# Antibody mutations against a cyanovirin-N-like protein

The target resembles a cyanovirin-N homolog (Q5MK11) from Pyronemataceae and may be a single domain of it.

Target sequence: MSFHISAKEIELKDGHWLKATLKNRNGDWVHSKLDLDQCIGNTDGWFIWGGKNYSHTARNFRLEEGGAKLVAELLTADQRYRELQGIDLHHRIENRDGKLHFLDDSEC

Starting antibody Fv: VH: DVQLQESGPSLVKPSQTLSLTCSVTGDSISRNVWSWIRKFPGNRLEYMGYVIPYGSPYYNPSLKSRISITRDTSKNQYYLDLNSVTTEDTATYYCANAFLAYWGQGTLVTVSA VL: DIVLTQSPATLSVTPGNSVSLSCRASQSVLSNLHWYQQKSHESPRLLIKYVSDRASGIPSRFSGSGSGTDFTLSINSVETEDFGMYFCQQNFGSTRTFGGGTKLEIK

The two are predicted to dock like this:
Amino acid sequence: MSFHISAKEIELKDGHWLKATLKNRNGDWVHSKLDLDQCIGNTDGWFIWGGKNYSHTARNFRLEEGGAKLVAELLTADQRYRELQGIDLHHRIENRDGKLHFLDDSEC
Amino acid sequence: DVQLQESGPSLVKPSQTLSLTCSVTGDSISRNVWSWIRKFPGNRLEYMGYVIPYGSPYYNPSLKSRISITRDTSKNQYYLDLNSVTTEDTATYYCANAFLAYWGQGTLVTVSA
Amino acid sequence: DIVLTQSPATLSVTPGNSVSLSCRASQSVLSNLHWYQQKSHESPRLLIKYVSDRASGIPSRFSGSGSGTDFTLSINSVETEDFGMYFCQQNFGSTRTFGGGTKLEIK
């Protein structure tokens, strides 16, 4: 279920690449990356699952809680950055046999 | 208090590069996302692309081989270059912010031999 | 790309009557759907952000509704200054797109 429990070396690269070394079903550690800009968007300064390109209107982005949480300041429709917001990556991202996988609405 | 103003030629010949400038007052262009939009004679709007605070541009795929959006933060200006224009690029060009709350007045560019 | 289809293309109305303009998305944009007005010889003007949130200075006769793929802009008791083009716009997908527009004209 939660990717971070079976992961190590979790990092955020260039503000939108989630990278990790994941344990697969064979017990081997394999590298995987997921472009969070393909599954996370910005709605009026709030993170939203299923949107795109959150990082284009974000600043001060980083991982917290051992890589389980993405935080950033997101630009609002009023052209101001909302105070730091978070989205729990482990909620919709899992380790699927050594590969980071986004759970769309049909898989939840 | 944010104001945007387009400037550039009103007539461009086919195969040339259309070049426009947007001058911004009331905000620093390095702190926000800035866009180019155009409206064709038939009232169709096209979101052409934008430049983000880190300086990277992002383009509508239909224009990707021909479009360049750049900026000069010292002049508080950003620019549109559209290469290899045809008469189908005749449009009113607008600069705007990313969420389209602030628009320039628009500038008509006619592409004609 | 997410295609936004607006209908009708042209809507003729007598001032004082109410109208509804439709915007249908080719895939869900959740609530990331915005409405713009453009009068002759003017720049577009933001009317409604995020489906139903009126922009500053927009009269209460304008309202928006819908979700997902189906959205409506309603104008209660159309006034003479309301004639012009109306566009929907989404910024949920990878490419930001506009609908084809609805022309609101006097009957």
């Amino acid at each position: 279920m939660s990717f971070h429990i079976s992961a190590k070396e979790i990092e955020l690269k260039d503000g939108h690449w989630l990278k990790a070394t994941l344990k697969n079903r064979n017990g081997d550690w394999v590298h995987s990356k997921l472009d969070l800009d393909q599954c996370i968007g910005n709605t009026d300064g709030w993170f939203i699952w299923g949107g795109k390109n959150y990082s284009h209107t974000a600043r001060n982005f980083r991982l917290e809680e051992g890589g389980a949480k993405l935080v950033a300041e997101l630009l609002t429709a009023d052209q101001r950055y909302r105070e730091l917001q978070g989205i729990d990556l482990h909620h919709r991202i899992e380790n699927r046999d050594g590969k980071l996988h986004f759970l769309d609405d049909s898989e939840c | 208090d944010v104001q945007l103003q387009e400037s550039g030629p009103s007539l461009v010949k086919p195969s040339q590069t259309l070049s426009l400038t947007c001058s911004v007052t009331g905000d620093s262009i390095s702190r926000n996302v800035w866009s180019w939009i155009r409206k064709f004679p038939g009232n169709r709007l096209e979101y052409m692309g934008y430049v983000i605070p880190y300086g990277s541009p992002y383009y509508n795929p239909s224009l990707k081989s021909r479009i360049s959006i750049t900026r000069d933060t010292s002049k508080n200006q950003y620019y549109l270059d559209l290469n290899s224009v045809t008469t189908e690029d005749t449009a009113t060009y607008y600069c705007a912010n990313a969420f389209l709350a602030y628009w320039g007045q628009g500038t008509l560019v006619t592409v004609s031999a | 790309d997410i295609v936004l289809t607006q209908s009708p293309a042209t809507l003729s109305v007598t001032p004082g009557n109410s109208v509804s303009l439709s915007c249908r998305a080719s895939q869900s944009v959740l609530s990331n759907l915005h409405w713009y007005q453009q009068k002759s010889h003017e720049s577009p003007r933001l009317l409604i952000k995020y489906v139903s949130d009126r922009a500053s200075g927009i009269p209460s006769r304008f309202s928006g509704s819908g979700s997902g793929t189906d959205f409506t802009l309603s104008i209660n008791s159309v006034e003479t200054e309301d004639f012009g083009m109306y566009f929907c716009q989404q910024n949920f997908g990878s490419t930001r797109t506009f609908g084809g527009g609805t022309k609101l004209e006097i009957k």

H: and L: mark the antibody's heavy and light chains, and unprefixed residues belong to the target. Numbering is sequential along each chain. All structures and changes in binding described here were computed, and none was measured.

The site took in a helix around His56, strand residues Thr43 and Ile48, and loops carrying Asp44, Gly50 to Asn53, Ala58 to Phe61 and Leu75 to Tyr81. The heavy chain faced His56, Phe61 and Gln79, while the light chain met Thr43, Asp44, Asp78 and the glycine loop. Each trial was made on, and compared with, the best design so far, called the baseline.

Trial 1. The mutations were H:tyrosine 58 to arginine and L:tyrosine 50 to lysine. H:Tyr58 had rested against His56, while L:Tyr50 lay on Thr43 and Asp44 and hydrogen-bonded to the Asp44 backbone. Computed binding fell sharply, and the pair was dropped. No reliable complex emerged; flexible, charged side chains may have been poor substitutes for flat rings.

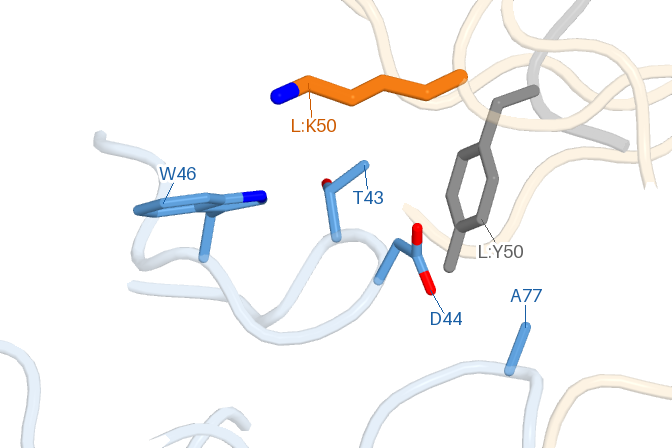
L:tyrosine 50 to lysine near Thr43 and Asp44, with the old side chain gray, the new one orange and target residues blue. In every panel, a dashed line is a polar contact in that particular model; the description keeps to bonds found in a majority of the models.

Trial 2. H:tyrosine 58 to aspartate, at the His56 contact, was paired with L:serine 94 to valine, where the serine had grazed Gln38, Lys52 and Asn53. The variant was expected to be a much weaker binder and was discarded. Its placement was uncertain. Losing the ring beside His56 was a plausible cause, though the valine could have contributed.

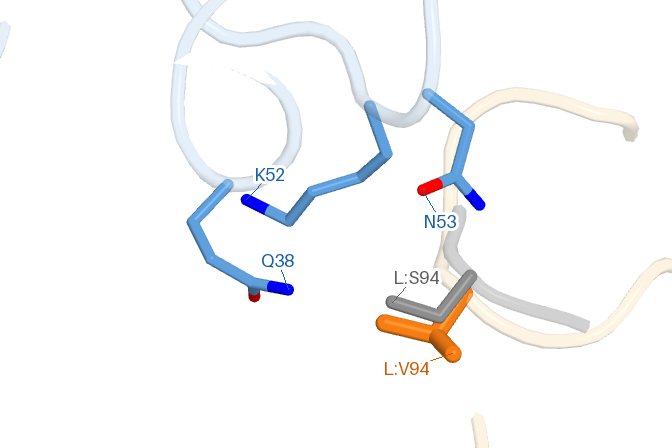
L:serine 94 to valine, with Gln38, Lys52 and Asn53.

Trial 3. This trial changed H:tyrosine 54 to serine and L:threonine 95 to proline. The tyrosine had packed against Phe61, and the threonine had no lasting target contact. The calculation strongly disfavored the pair, so the baseline stood. No dependable pose was found. Serine may have been too small to cover Phe61, or proline may have distorted CDR-L3.

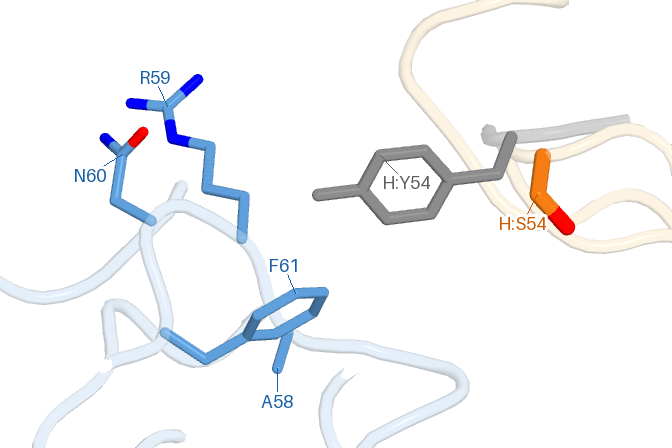
H:tyrosine 54 to serine beside Ala58, Arg59, Asn60 and Phe61.

Trial 4. L:lysine 49 to histidine altered a framework residue salt-bridged to Asp78. L:phenylalanine 92 to tryptophan altered one that covered Gly50 and Gly51 and shared a backbone hydrogen bond with Lys52. Computed binding went down, and neither was kept. The histidine touched Ala77 but made no salt bridge, and the tryptophan covered the glycines without the backbone bond. Either lost polar interaction could have accounted for the decline.

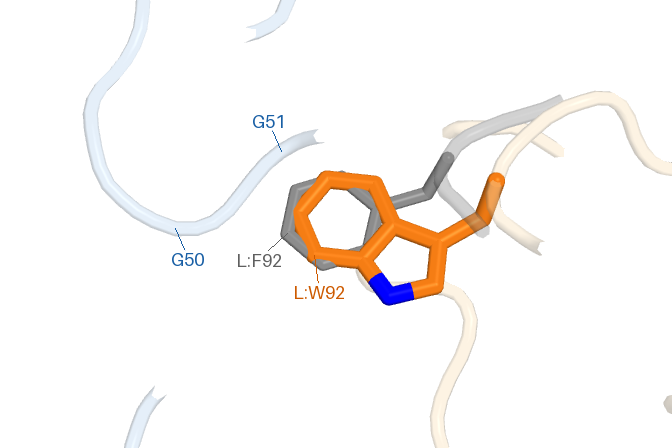
L:phenylalanine 92 to tryptophan at Gly50 and Gly51.

Trial 5. H:valine 33 to isoleucine came with L:leucine 30 to phenylalanine. The valine had brushed His56 and Thr57, and the leucine sat against Ile48. A much weaker binder was predicted, leaving the baseline unchanged. The complex could not be modelled with confidence. Both replacements were larger, so crowding was one possibility.

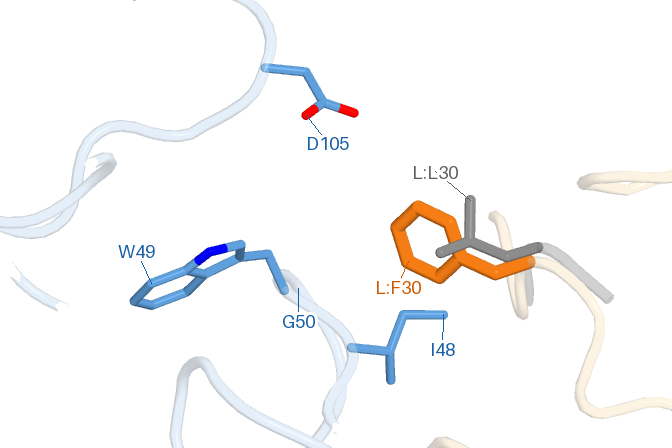
L:leucine 30 to phenylalanine, overlaid on the earlier pose near Ile48, Trp49 and Gly50.

Trial 6. L:asparagine 91 to serine shortened a CDR-L3 residue with no persistent target contact. Computed binding was about level, and the asparagine stayed. Serine also made no steady contact, which probably explained the tolerance.

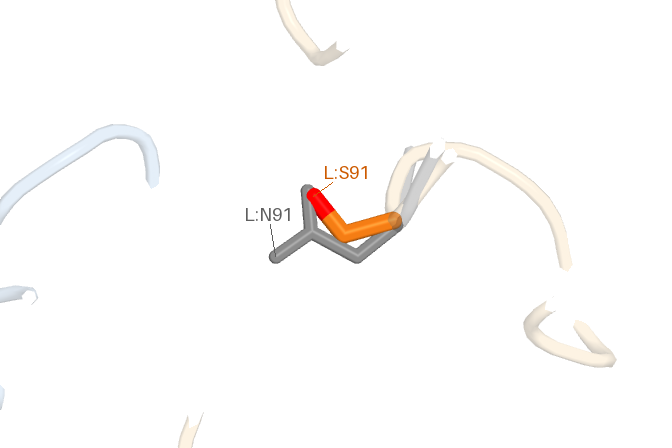
L:asparagine 91 to serine, with no target residue close enough to draw.

Trial 7. L:aspartate 53 to glutamate lengthened a CDR-L2 side chain that had no regular partner on the target. The mutation was heavily disfavored by the calculation and set aside. It gave no trustworthy pose, and the contacts did not explain why so conservative a change mattered.

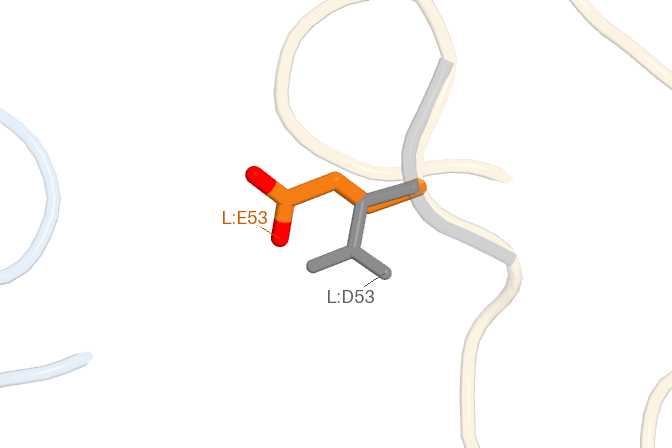
L:aspartate 53 to glutamate, with no target residue within drawing range.

Trial 8. The mutations were H:proline 53 to isoleucine and L:glycine 93 to alanine. The proline had lightly touched His56 and Tyr81, and the glycine had skimmed Lys52 and Asn53. Computed binding went up, and this became the baseline. H:Ile53 packed against Arg59, L:Ala93 only grazed Asn53, and L:Phe92 traded its packing on Gly50 for Lys52. Arginine's long stem can support a hydrophobic neighbor, which may have helped, but neither mutation was tested alone.

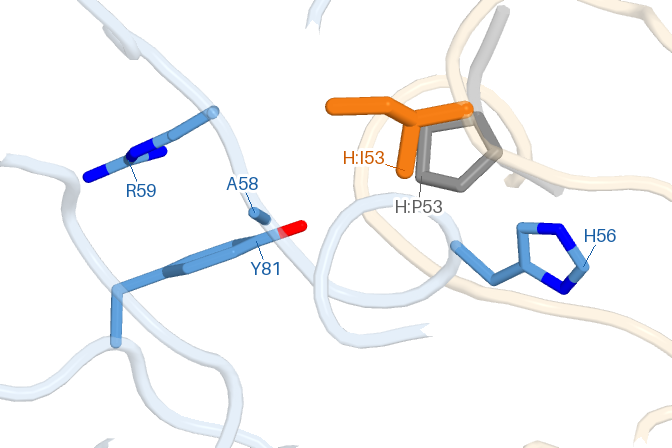
H:proline 53 to isoleucine among His56, Ala58, Arg59 and Tyr81.

Trial 9. H:isoleucine 52 to asparagine replaced a CDR-H2 residue lying against His56. This variant was expected to bind far more weakly, so isoleucine remained. No convincing complex formed in the model, suggesting that the histidine ring needed nonpolar cover that a small amide could not supply.

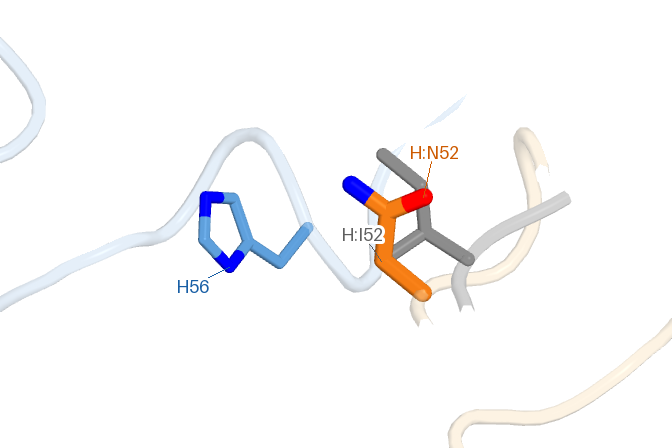
H:isoleucine 52 to asparagine next to His56.

Trial 10. H:valine 33 to tyrosine was combined with L:phenylalanine 92 to glutamine. The valine had been in faint contact with His56, Thr57 and Leu75, and the phenylalanine leaned on Gly51 and Lys52. Computed binding dropped steeply, and both were rejected. The pose was unresolved. Added bulk at H:33 could have been responsible, as could removing the ring from the glycine loop.

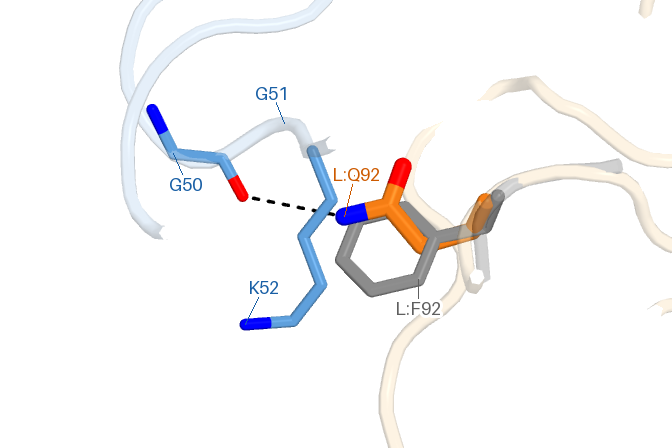
L:phenylalanine 92 to glutamine by Gly50, Gly51 and Lys52.

Trial 11. This trial made H:arginine 31 to isoleucine and L:tyrosine 50 to leucine. The arginine's backbone had hydrogen-bonded to Tyr81, while the tyrosine contacted Thr43, Asp44 and Ala77 and bonded to the Asp44 backbone. The calculation disfavored the pair, and the baseline held. H:Ile31 kept its backbone bond, but L:Leu50, lacking a hydroxyl, retained only the packing on Thr43 and Asp44. The H:Asn32 bond to Gln79 and the H:Ile53 contact with Arg59 also vanished. These losses apparently outweighed relief of a like-charge approach between L:Asp53 and Asp44, and renewed L:Phe92 packing on Gly50.

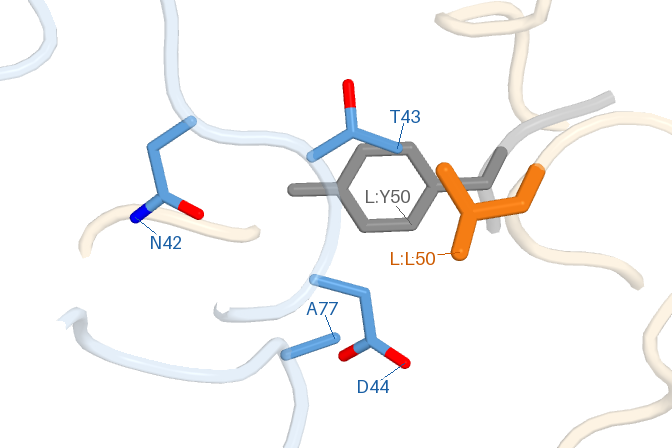
L:tyrosine 50 to leucine, with Thr43, Asp44 and Ala77.

Trial 12. H:asparagine 97 to leucine changed a CDR-H3 residue hydrogen-bonded to Gln79. The calculation showed little preference, and the mutation was not adopted. Leucine packed against Gln79 instead, while H:Arg31 lost its backbone bond to Tyr81. The new packing may have roughly offset the missing bonds.

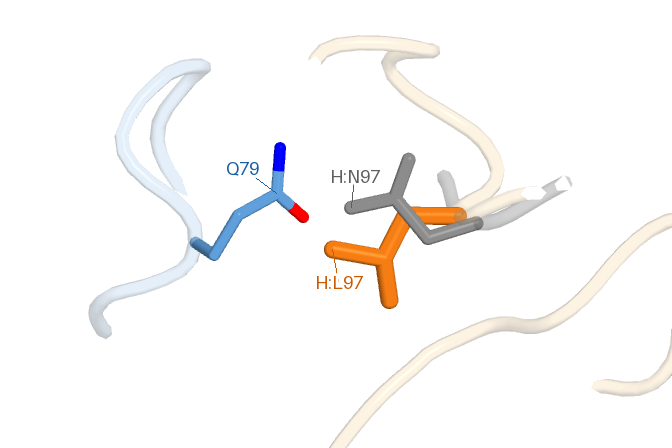
H:asparagine 97 to leucine at Gln79.

Trial 13. H:alanine 98 to glycine removed a methyl group that had just reached Leu75. The result was expected to be a stronger binder and became the baseline. Glycine made no steady contact, and H:Phe99 stopped packing on Thr76, so the contacts did not explain the gain. Extra backbone freedom might have let CDR-H3 settle more comfortably.

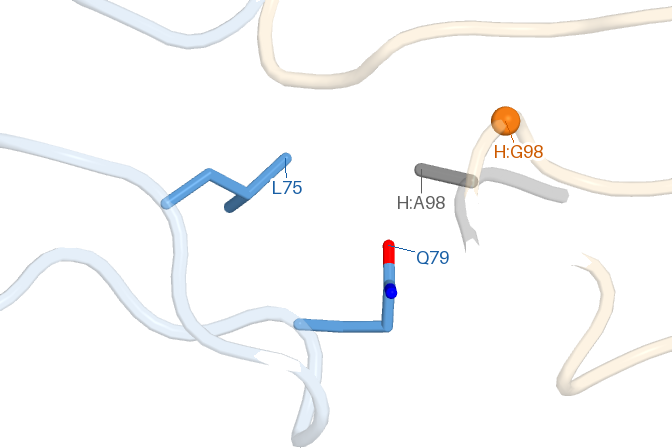
H:alanine 98 to glycine near Leu75 and Gln79.

Trial 14. L:serine 31 to phenylalanine accompanied L:serine 94 to threonine. The former serine had grazed Thr43, and the latter Asn53 and His56. Computed binding hardly moved, so both serines stayed. L:Phe31 found no lasting partner, L:Thr94 hydrogen-bonded to Asn53, and H:Tyr54 gained a bond to the Ala58 backbone. Such exposed bonds may have been worth little more than bonds to water.

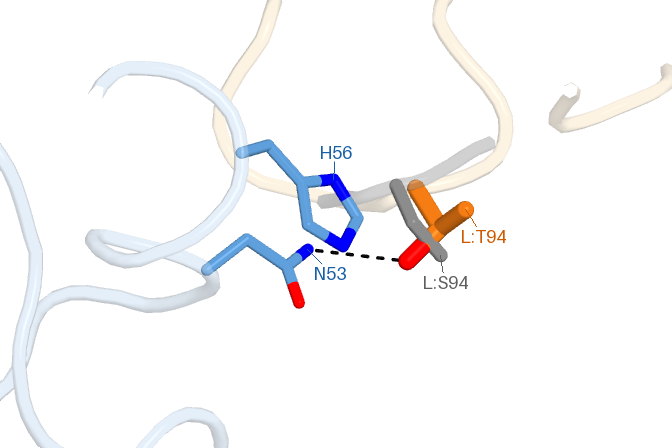
L:serine 94 to threonine beside Asn53 and His56.

Trial 15. H:tyrosine 50 to phenylalanine was tried with L:serine 94 to threonine. The tyrosine had both packed against and hydrogen-bonded to His56, and the serine had brushed Asn53 and His56. The pair was strongly disfavored by the calculation and dropped. H:Phe50 kept the packing but lost the bond, and H:Tyr58 lost the bond it had by then formed with His56. L:Thr94 again bonded to Asn53. Since threonine had been tolerated in trial 14, the missing hydroxyl was the likelier cause.

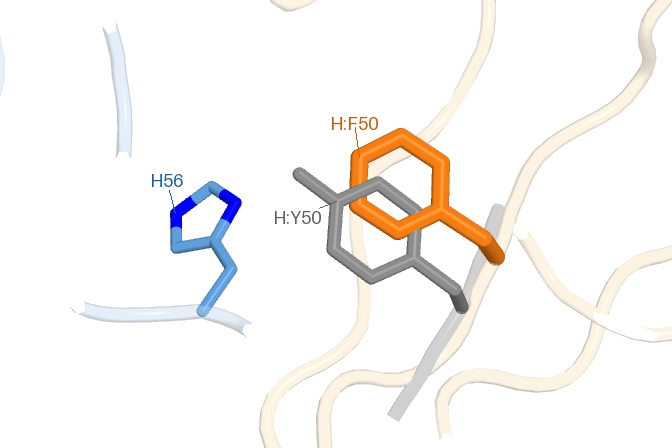
H:tyrosine 50 to phenylalanine against His56.

Trial 16. H:tyrosine 50 to arginine replaced the same ring and hydroxyl at His56, this time alone. Computed binding went far down, and tyrosine was retained. No credible pose resulted. Arginine can donate hydrogen bonds, but its shape and charge presumably suited this histidine poorly.

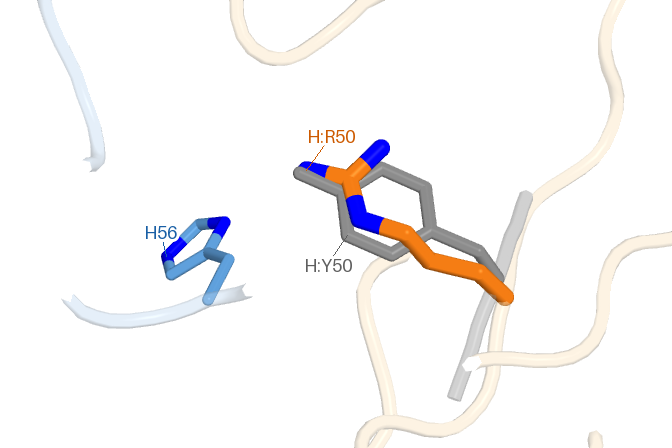
H:tyrosine 50 to arginine, overlaid on the earlier pose at His56.

Trial 17. H:tyrosine 58 to arginine was paired with L:leucine 30 to glutamate. The tyrosine had packed against and hydrogen-bonded to His56, while the leucine now only skimmed Gly50 and Gly51. The expected binder was much weaker, and the baseline stood. The binding mode was again uncertain. Every charged replacement at H:58 had fared poorly, hinting that the tyrosine mattered, although each came with another mutation.

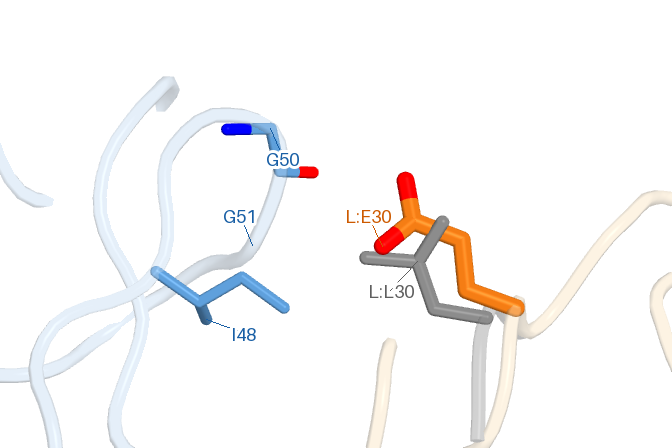
L:leucine 30 to glutamate, overlaid on the earlier pose near Ile48, Gly50 and Gly51.

Trial 18. The mutations were H:asparagine 32 to tyrosine and H:isoleucine 53 to tyrosine. In this baseline the asparagine only lightly touched Leu75, Gln79 and Tyr81, and the isoleucine rested on Arg59. The calculation favored the pair, and both were carried forward. H:Tyr32 packed against Leu75, Gln79 and Tyr81, H:Tyr53 kept the Arg59 contact, and H:Tyr54 now joined it there. The rings probably filled loosely covered surface, though their separate contributions were unknown.

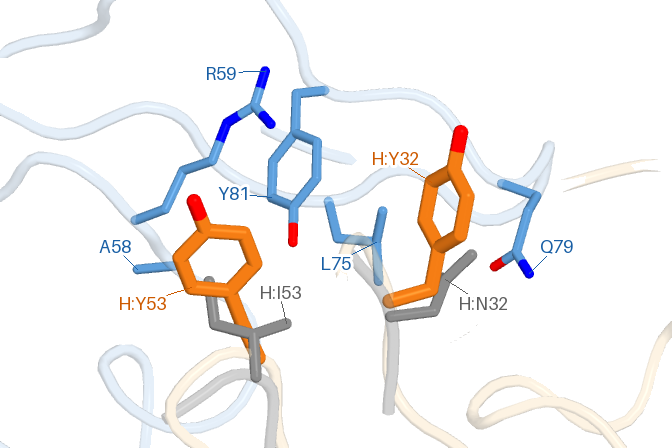
H:asparagine 32 to tyrosine and H:isoleucine 53 to tyrosine, with Arg59, Leu75, Gln79 and Tyr81.

The design from trial 18 was the best overall, with a confidently modelled interface and far stronger predicted binding than the start. It carried the new residues H:Tyr32, H:Tyr53, H:Gly98 and L:Ala93.

Final sequence: VH: DVQLQESGPSLVKPSQTLSLTCSVTGDSISRYVWSWIRKFPGNRLEYMGYVIYYGSPYYNPSLKSRISITRDTSKNQYYLDLNSVTTEDTATYYCANGFLAYWGQGTLVTVSA VL: DIVLTQSPATLSVTPGNSVSLSCRASQSVLSNLHWYQQKSHESPRLLIKYVSDRASGIPSRFSGSGSGTDFTLSINSVETEDFGMYFCQQNFASTRTFGGGTKLEIK

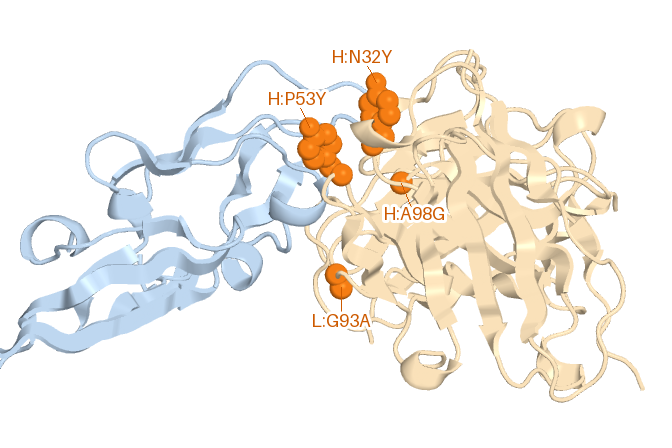
The final complex, with the target pale blue, the binder pale orange and side chains differing from the start as orange spheres.

The predictions favored surrounding His56 with hydrogen-bonding tyrosines at H:50 and H:58 and nonpolar isoleucine at H:52, with the clearest evidence at H:50 and H:52. They favored rings at H:53 and H:54 against Arg59 and Phe61, and at H:32 against Leu75, Gln79 and Tyr81, together with glycine at H:98. H:Asn97 and H:Tyr102 also held Gln79, and H:Phe99 covered Ala77.

On the light chain, the favored designs kept L:Lys49 opposite Asp78, L:Tyr50 on Thr43 and Asp44, and L:Phe92 over Gly51 and Lys52, although these were only varied in pairs. The calculations argued against putting charges around His56, removing the H:50 hydroxyl or lengthening L:Asp53, and less conclusively against enlarging H:Val33.